Interviewer: The target is a bacterial HNH nuclease domain-containing protein: MSKAYVSAALKRLVCNRADFACEYCLMPEISVFVPHEIDHIIAEKHGGQTNENNLALACTICNKYKGSDLASIDPMNGEIVRLYHPRRDRWREHFKLEKGEIIPLTSIARVTVKLLQINRPERVEERRLLSQANILDIP

The starting antibody Fv, numbered sequentially along each chain, is: VH: EVQLQQSGAELARPGASVKLSCKASGYIFTAYNMQWVKQRPGQGLEWIGAILILLNTRRYIQNFKGKATLTADKSSSTAYMQLSSLASEDSAVYYCARIGWNGSSDKEDYWGQGTSVTVSS VL: DIVMTQSPASLSMAIGEKVTIRCITSTDIDDGLNWYQQKPGEPPKLLISEASELEPGVPSRFSSSGYGTDFVFTIENMLSEDVADYYCLQALKLPLTFGGGTKLEIK

Modelled complex:
């Protein structure tokens, strides 16, 4: 069964709004070989709608590890906490970029960084190189 | 004023190697990938592969794995393609190019002028 | 790899006639199709991107339409300067793949 239809106009809106960068890990699409994907922030199986308020641009790695999950366990205190929501949350309120590492500032950010494996060593190194070249933007 | 300036024509013997160059100007060399395309005389276009220059990673179409090797020199803004074990079917014009694809914010195409490689017995 | 079937392979047209070239893809590529013109001794020149977006400076007699797997390229009112080879390219994902080309000549 194919995924719900996302119109060409809606895809263009989501990509342009994100400036063609992953809305979780900041990776620019021009810096990867595999195109970014349209992510249903709240997965359809959980009742998420196909509209601009529930869609985000995500790299294949972030999208793979997020899957249909809505929450994860906070490694600091064991509590169940919802994931970062690109349409409802502000990136700078939850994350900080330092030398390619995306440092979580909140419980939401901690579960997101852990679940999406945002700080695997190779991903941190890639972002470090991009940041040094001034082609990695913080929303 | 983006320009991709390719090296001059090559004449080689079977079994030899050649290294083609593509010097970029008018843009930030490391911010984009570089792609290579083959065209045999009277034939169509064939995509060879791409290099992500900043991250130094490569992707090849299967037919060119082991045949083509893509490299780049960041300090001179020059991309390279080495062709090994040359045979008559490698006689072609080879282009370097920036070609955008799906979802890319880079919608513009830029092509080098091409380098002719002739493999003679 | 995505297979591109371009037709016809060659076409002879009189000045002022309408040229039609088709490109069929082996899988759905949305609007991820480019059209190129190539004249002898020159690199390919991008005419149309995203299946229908005319590049700056390209005459309006060139157009294209399609979505998914079936794409059509059109030249209204052919001119002698349009004599060239034409290629479609799927630009959805790597490896990029070209159609076999169409040689356009004056009748």
């Amino acid at each position: 069964m194919s995924k719900a239809y996302v119109s060409a106009a809606l895809k263009r809106l989501v990509c342009n709004r994100a400036d063609f960068a992953c809305e979780y890990c900041l990776m620019p699409e021009i810096s990867v070989f595999v195109p970014h994907e349209i992510d249903h922030i709240i997965a359809e199986k959980h009742g998420g709608q196909t509209n601009e308020n529930n869609l985000a641009l995500a790299c294949t790695i972030c999208n793979k590890y997020k899957g249909s999950d809505l929450a994860s366990i906070d490694p600091m205190n064991g509590e169940i906490v919802r994931l970062y929501h690109p349409r409802r949350d502000r990136w700078r309120e939850h994350f900080k970029l330092e030398k390619g590492e995306i440092i979580p500032l909140t419980s939401i950010a901690r579960v997101t960084v852990k679940l999406l494996q945002i700080n695997r060593p190779e991903r941190v190194e890639e972002r470090r190189l991009l940041s040094q070249a001034n082609i990695l933007d913080i929303p | 004023e983006v320009q991709l300036q390719q090296s001059g024509a090559e004449l080689a013997r079977p079994g030899a190697s050649v290294k083609l160059s593509c010097k970029a100007s008018g843009y930030i060399f490391t911010a984009y990938n570089m792609q290579w395309v083959k065209q045999r005389p009277g034939q169509g276009l064939e995509w060879i592969g791409a290099i992500l220059i900043l991250l130094n990673t490569r992707r090849y179409i299967q037919n060119f794995k082991g045949k083509a090797t893509l490299t780049a020199d960041k300090s001179s803004s020059t991309a390279y393609m080495q062709l090994s074990s040359l045979a008559s079917e490698d006689s072609a014009v080879y282009y370097c190019a920036r070609i955008g694809w799906n979802g890319s914010s880079d919608k513009e195409d830029y092509w080098g002028q091409g380098t002719s490689v002739t493999v003679s017995s | 790899d995505i297979v591109m079937t371009q037709s016809p392979a060659s076409l002879s047209m009189a000045i002022g006639e309408k040229v039609t070239i088709r490109c069929i893809t082996s899988t759905d590529i949305d609007d991820g199709l480019n059209w190129y013109q190539q004249k002898p001794g020159e690199p390919p020149k991008l005419l149309i991107s995203e299946a229908s977006e005319l590049e700056p400076g390209v005459p309006s007699r060139f157009s294209s339409s399609g979505y998914g797997t079936d794409f059509v390229f059109t030249i209204e009112n052919m001119l002698s300067e349009d004599v060239a080879d034409y290629y479609c390219l799927q630009a959805l994902k790597l490896p990029l793949t070209f159609g076999g080309g169409t040689k356009l000549e004056i009748k």

Designer: All structures and binding outcomes here are computed predictions, not measurements.

Interviewer: VH A31 rests against target I135, VH R58 grazes target F33, and VL D31 forms a salt bridge with target R12. Is VH A31L + VH R58F + VL D31E expected to increase affinity?

Designer: No, a decrease is expected, so the starting design remains the incumbent. No reliable pose emerges, leaving no contacts to explain the drop.

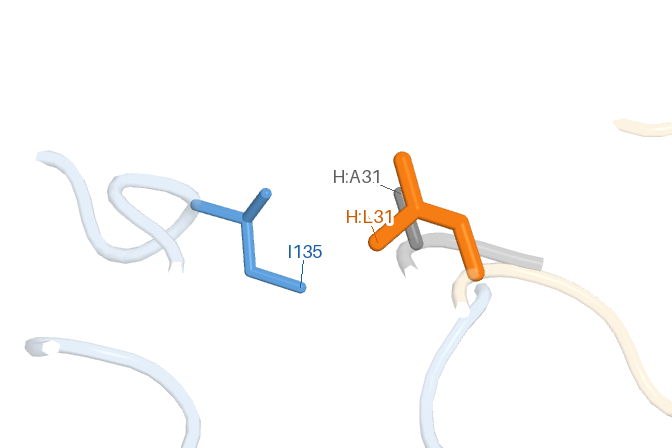
VH A31L beside target I135, with the old side chain gray, the new one orange and target residues blue. Each close-up shows one of several predicted models, with close polar atoms joined by dashes; only those that persist from model to model count as bonds in the text.

Interviewer: VH L52 lies against target S31, V32 and F33, VL E53 has no stable contact, and VL L92 brushes target P35. Is VH L52I + VL E53I + VL L92N predicted to bind less or more avidly?

Designer: More avidly, and all three substitutions carry forward. Their contacts are unchanged, but VH N33 gains a hydrogen bond to the backbone of target I30, and VH L55 reaches target L130. Branched isoleucine may seat the neighbouring loops better, though its contribution isn't isolated.

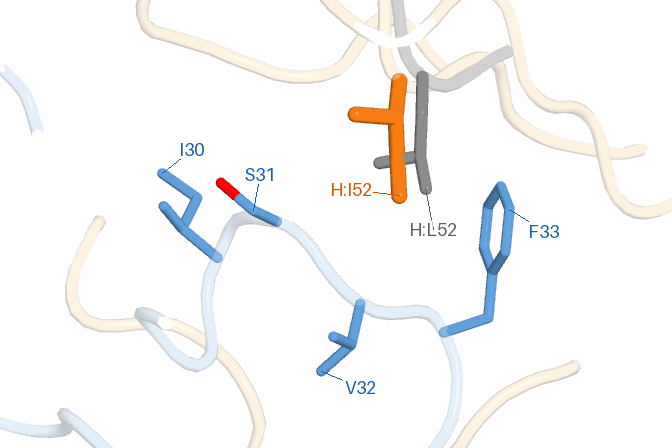
VH L52I with target I30, S31, V32 and F33.

Interviewer: VH Y32 sits against target I30, and VH L55 against target E126, L129 and L130. How would you classify the predicted effect of VH Y32K + VH L55Y on binding?

Designer: Greatly decreased, so the incumbent stays. There is no dependable pose to interpret. Putting a charge beside hydrophobic target I30 could be costly, as could adding a hydroxyl against the target helix.

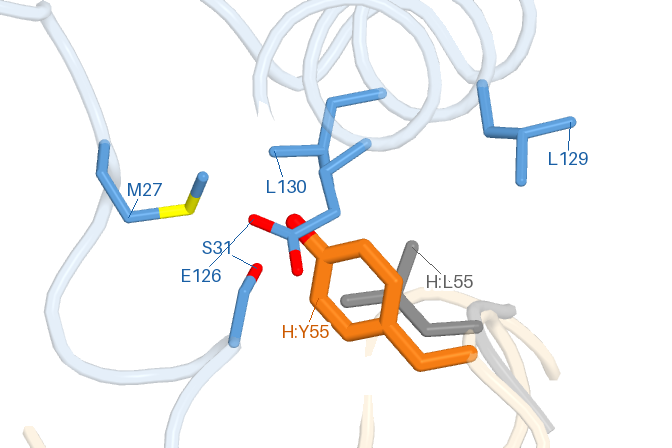
VH L55Y with target M27, S31, E126, L129 and L130.

Interviewer: VH N33 hydrogen-bonds to the backbone of target I30, while VH T57 skims target F33. Is VH N33M + VH T57A predicted to strengthen or weaken binding?

Designer: Neither; predicted binding stays about the same, and the incumbent stands. Both new side chains pack against target F33, but the hydrogen bond goes, and VH S105 leaves target F20. The gains and losses may cancel.

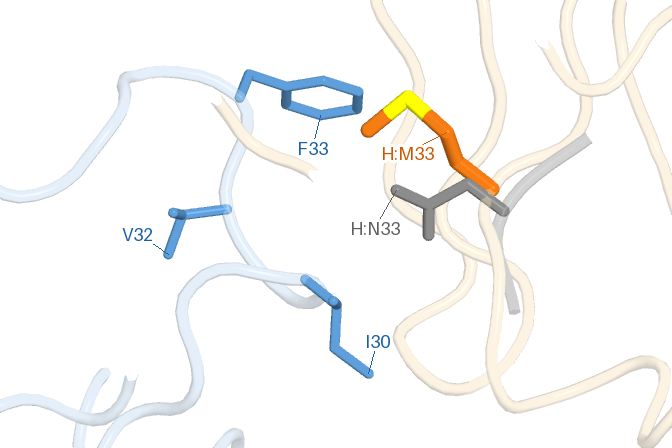
VH N33M with target I30, V32 and F33.

Interviewer: VH R58, G103 and D106 lightly touch target F33, E29 and I30, respectively. Does VH R58V + VH G103E + VH D106E raise predicted binding?

Designer: It doesn't; it lowers it, and none is kept. VH V58 still grazes target F33, which VH A50 now packs against. VH E103 meets target K11 without a salt bridge, and VH E106 has no stable partner. Extra negative charge near target E29 may be unfavorable.

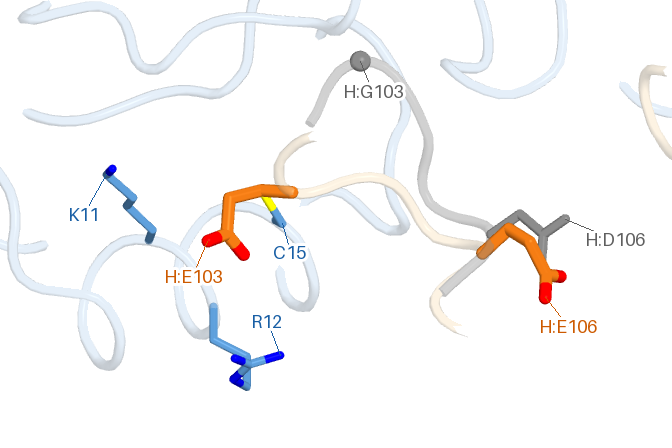
VH G103E + VH D106E with target K11, R12 and C15, the old binder overlaid on the new pose.

Interviewer: VH R59 leans on target F33, VH G103 brushes target E29, and VL D30 forms a salt bridge with target K11. Would VH R59V + VH G103Y + VL D30Y lose grip?

Designer: No, its predicted grip stays about the same, so the incumbent remains. VH V59 keeps target F33, and VH Y103 lies against target K11, R12 and C15. VL Y30 packs against target Y5 and K11, hydrogen-bonding to the latter, while VL Y67 hydrogen-bonds to target Y5. These additions may only repay the lost salt bridge.

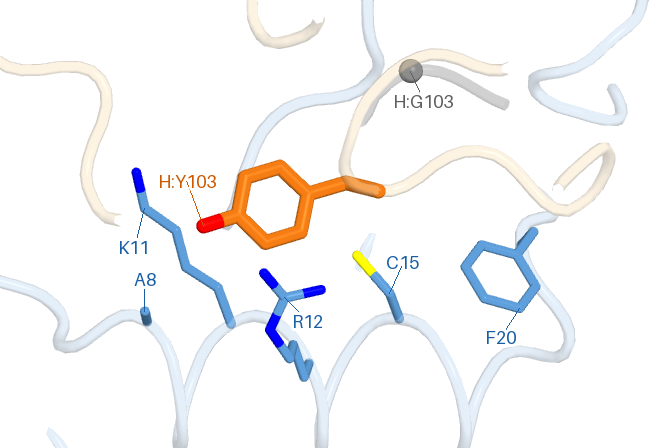
VH G103Y with target A8, K11, R12, C15 and F20, the old binder overlaid on the new pose.

Interviewer: VH Y32 contacts target I30, and VH I52 covers target S31, V32 and F33. Is VH Y32F + VH I52V expected to increase affinity?

Designer: No, a large decrease is expected, and both are dropped. Only a hydroxyl and a methyl group are removed, yet no trustworthy pose results. The fit around this target loop may be exacting, but either substitution could be responsible.

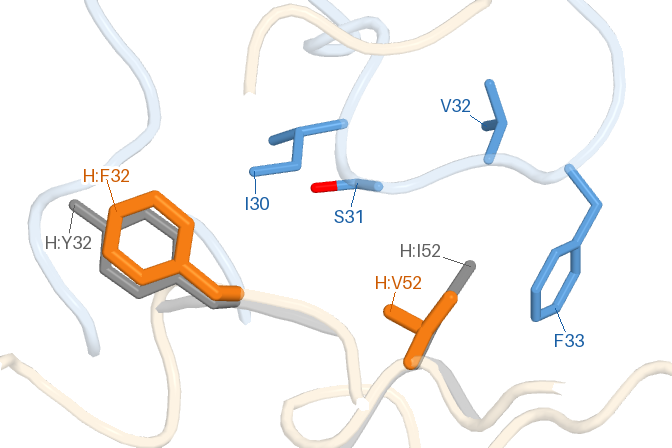
VH Y32F + VH I52V with target I30, S31, V32 and F33.

Interviewer: VH D106 just reaches target I30, and VL L96 has no lasting contact. Is VH D106R + VL L96Y predicted to bind less or more avidly than the incumbent?

Designer: Far more avidly, and both carry forward. VL Y96 hydrogen-bonds to the backbone of target F33, while VH R106 has no stable contact. VH N33 switches its backbone hydrogen bond from target I30 to V32, VH A50 meets target F33, and VH W101 meets target E29. Tyrosine plausibly anchors the loop with a bond leucine cannot make, though the charge reversal may also help.

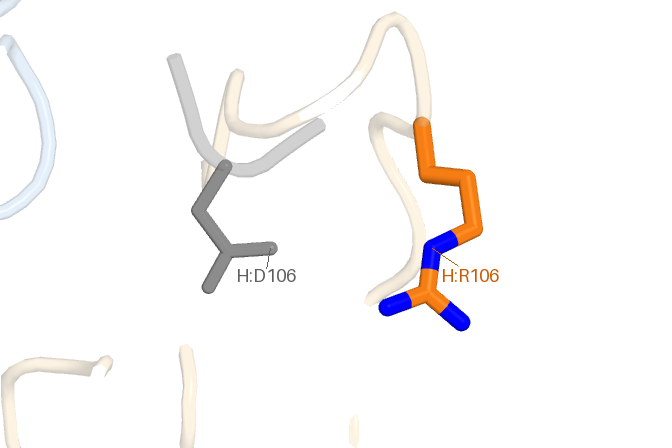
VH D106R, the old binder overlaid on the new pose, with no target residue close enough to draw.

Interviewer: VH W101 rests on target E29, VL N92 grazes target V34 and P35, and VL L94 packs against target F33 and V34. Is VH W101L + VL N92K + VL L94V predicted to strengthen or weaken binding?

Designer: Predicted to weaken it, so the incumbent holds. VH L101 moves to target V34 and P35, VL K92 additionally brushes target E37, and the VH S104 backbone hydrogen-bonds to target E29. VL V94 keeps target F33 but loses V34, so its shorter reach may contribute.

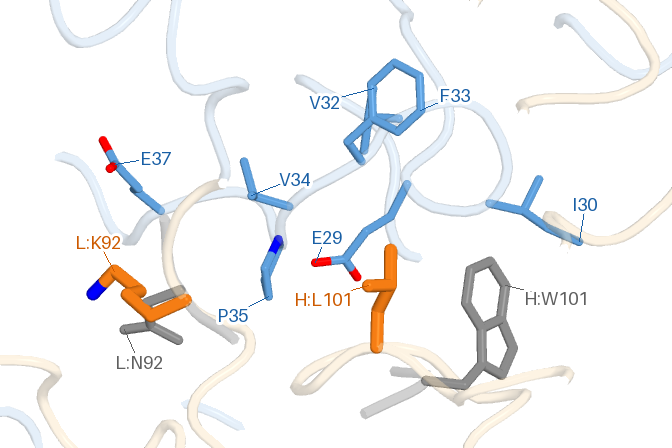
VH W101L + VL N92K with target E29, I30, V32, F33, V34, P35 and E37.

Interviewer: VH L55 contacts target E126, L129 and L130, VH W101 contacts target E29, and VL S52 has no regular partner. Does VH L55F + VH W101V + VL S52D raise predicted binding?

Designer: It does, and this design becomes the incumbent. VH F55 keeps those helix contacts and adds target M27 and S31. VH V101 only skims target F33 and P35, and VL D52 stays unengaged. VH L54 trades target I135 for L129, and VH I52 loses target S31. The phenyl ring probably helps by spanning helix and loop, although it isn't tested alone.

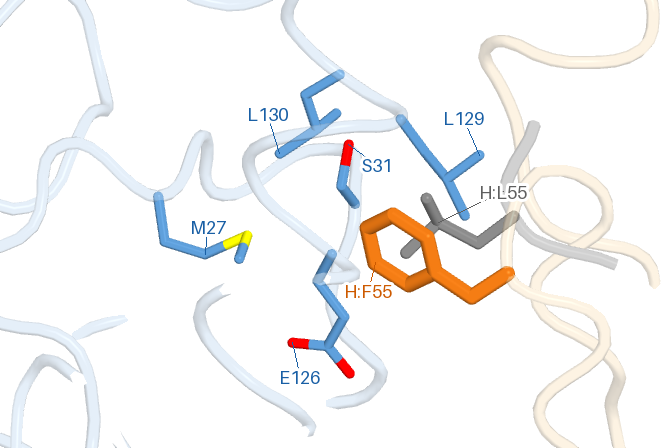
VH L55F with target M27, S31, E126, L129 and L130.

Interviewer: VH N102 brushes target E29, and VH S104 sits against target F20. Would VH N102F + VH S104T lose grip?

Designer: No, its modelled grip is about the same, and neither is kept. VH F102 packs against target E29, V34 and P35, while VH T104 scarcely reaches target F20. One contact patch may simply replace another.

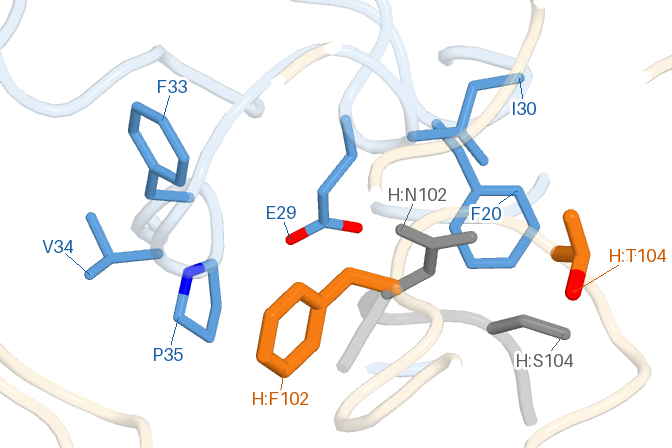
VH N102F + VH S104T with target F20, E29, I30, F33, V34 and P35.

Interviewer: VH A50 and VL L94 both press against target F33. Is predicted binding increased, decreased or unchanged by VH A50R + VL L94F?

Designer: Sharply decreased, leaving the incumbent in place. No reliable pose is available, but both side chains grow, so crowding around target F33 is a reasonable guess.

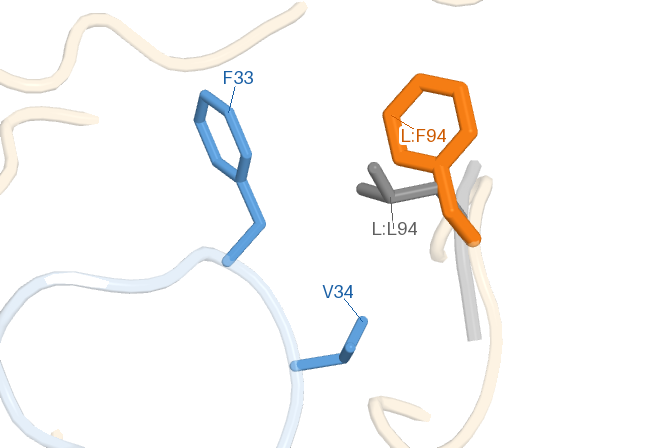
VL L94F with target F33 and V34, overlaid on the earlier design's pose.

Interviewer: VH I52 touches target V32 and F33, while VH L54 lies along target L129, L130 and A133. Is VH I52P + VH L54R predicted to strengthen or weaken binding?

Designer: Predicted to weaken it greatly, so neither stays. Without a dependable pose, I can only suggest that proline distorts the binder loop, or that charged arginine suits the hydrophobic helix face poorly.

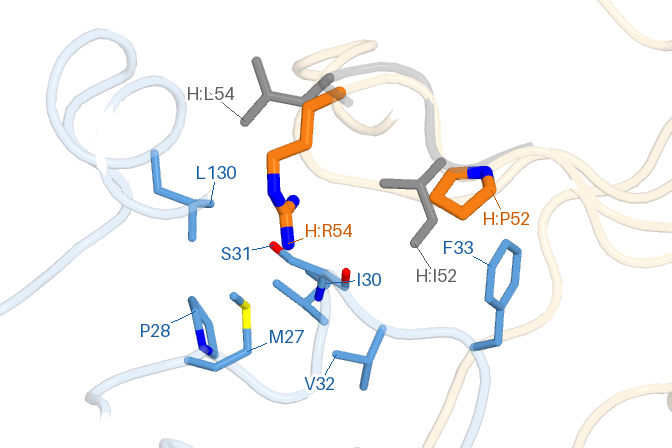
VH I52P + VH L54R with target M27, P28, I30, S31, V32, F33 and L130, overlaid on the earlier design's pose.

Interviewer: VH T30 has no stable contact, and VH A31 now only grazes target I30 and I135. Does VH T30M + VH A31K raise predicted binding?

Designer: It does, and both carry forward. VH M30 reaches target A133, VH K31 packs against target I30 and I135, and VL E50 gains a salt bridge with target K11. Long, flexible side chains may extend the hydrophobic contact, with lysine using its hydrocarbon stem while its charge stays in water.

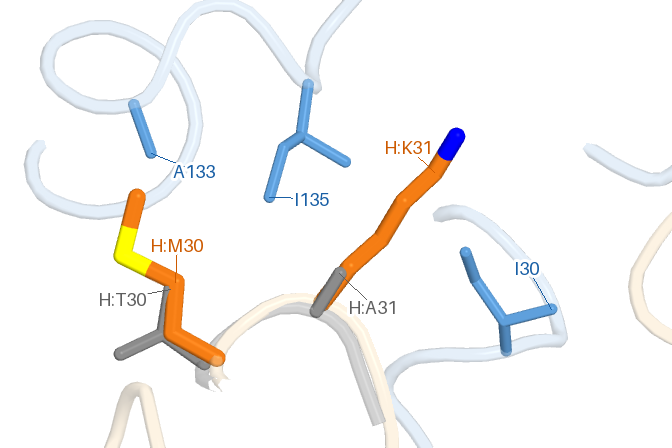
VH T30M + VH A31K with target I30, A133 and I135.

Interviewer: VH F55 spans target M27, S31, E126, L129 and L130, and VL L94 contacts target F33 and V34. How would you classify the predicted effect of VH F55Y + VL L94D on binding?

Designer: Greatly decreased, so the incumbent stays. VH Y55 retains only target E126 and L130, and VL D94 only target F33. VH I52 loses target V32 and F33, and VH L54 loses target A133, although VH W47 gains target F33 and VH V101 gains target E29. Polar groups probably suit these hydrophobic sites poorly, but the two effects can't be separated.

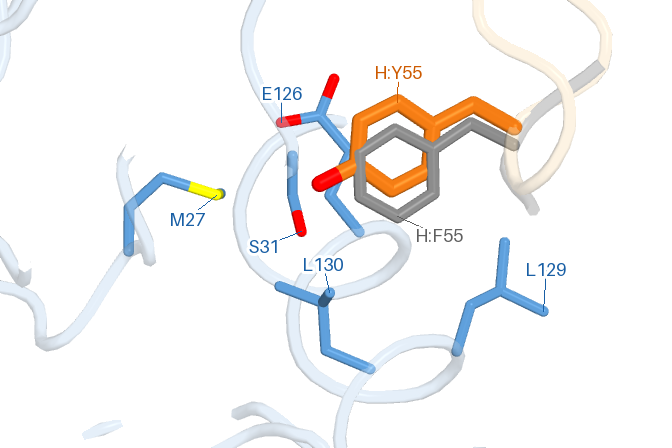
VH F55Y with target M27, S31, E126, L129 and L130.

Interviewer: Which design is best overall?

Designer: The one carrying VH T30M + A31K + L52I + L55F + W101V + D106R and VL S52D + E53I + L92N + L96Y. It has a confidently modelled interface and is predicted to bind far better than the start.

Its sequence is: VH: EVQLQQSGAELARPGASVKLSCKASGYIFMKYNMQWVKQRPGQGLEWIGAIIILFNTRRYIQNFKGKATLTADKSSSTAYMQLSSLASEDSAVYYCARIGVNGSSRKEDYWGQGTSVTVSS VL: DIVMTQSPASLSMAIGEKVTIRCITSTDIDDGLNWYQQKPGEPPKLLISEADILEPGVPSRFSSSGYGTDFVFTIENMLSEDVADYYCLQANKLPYTFGGGTKLEIK

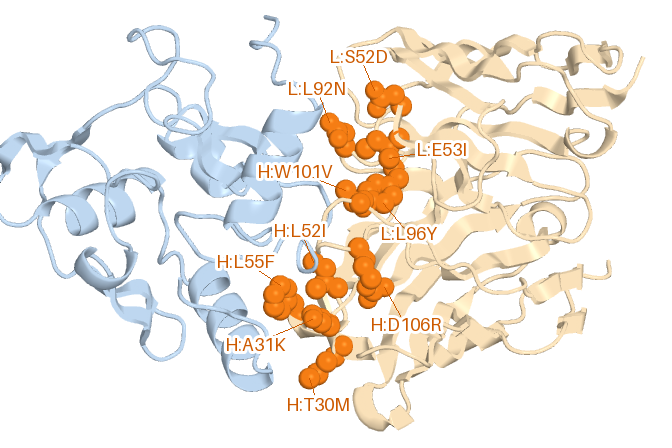
The whole final complex, target pale blue and binder pale orange, with side chains that differ from the start as orange spheres.

Interviewer: What does this target want from a binder?

Designer: The predictions favor a close fit around target F33, supplied by small VH A50, aliphatic VH I52 and VL L94, and VH T57 and R59. VH N33 and VL Y96 add hydrogen bonds to that loop's backbone. Along target L129, L130 and A133, they favor hydrophobic VH M30, L54 and F55, with long VH K31 reaching target I30 and I135. Acidic VL D30 pairs with target K3, and VL D31 and E50 with target K11.

They also favor keeping VH Y32, and avoiding valine or proline at VH 52, arginine at VH 50 or 54, tyrosine at VH 55, and shorter, bulkier or charged replacements for VL L94. Each warning comes from combined substitutions, so none is established alone. Extra contacts made by aromatic rings at VH 102 or 103 bring no predicted gain in the combinations tried.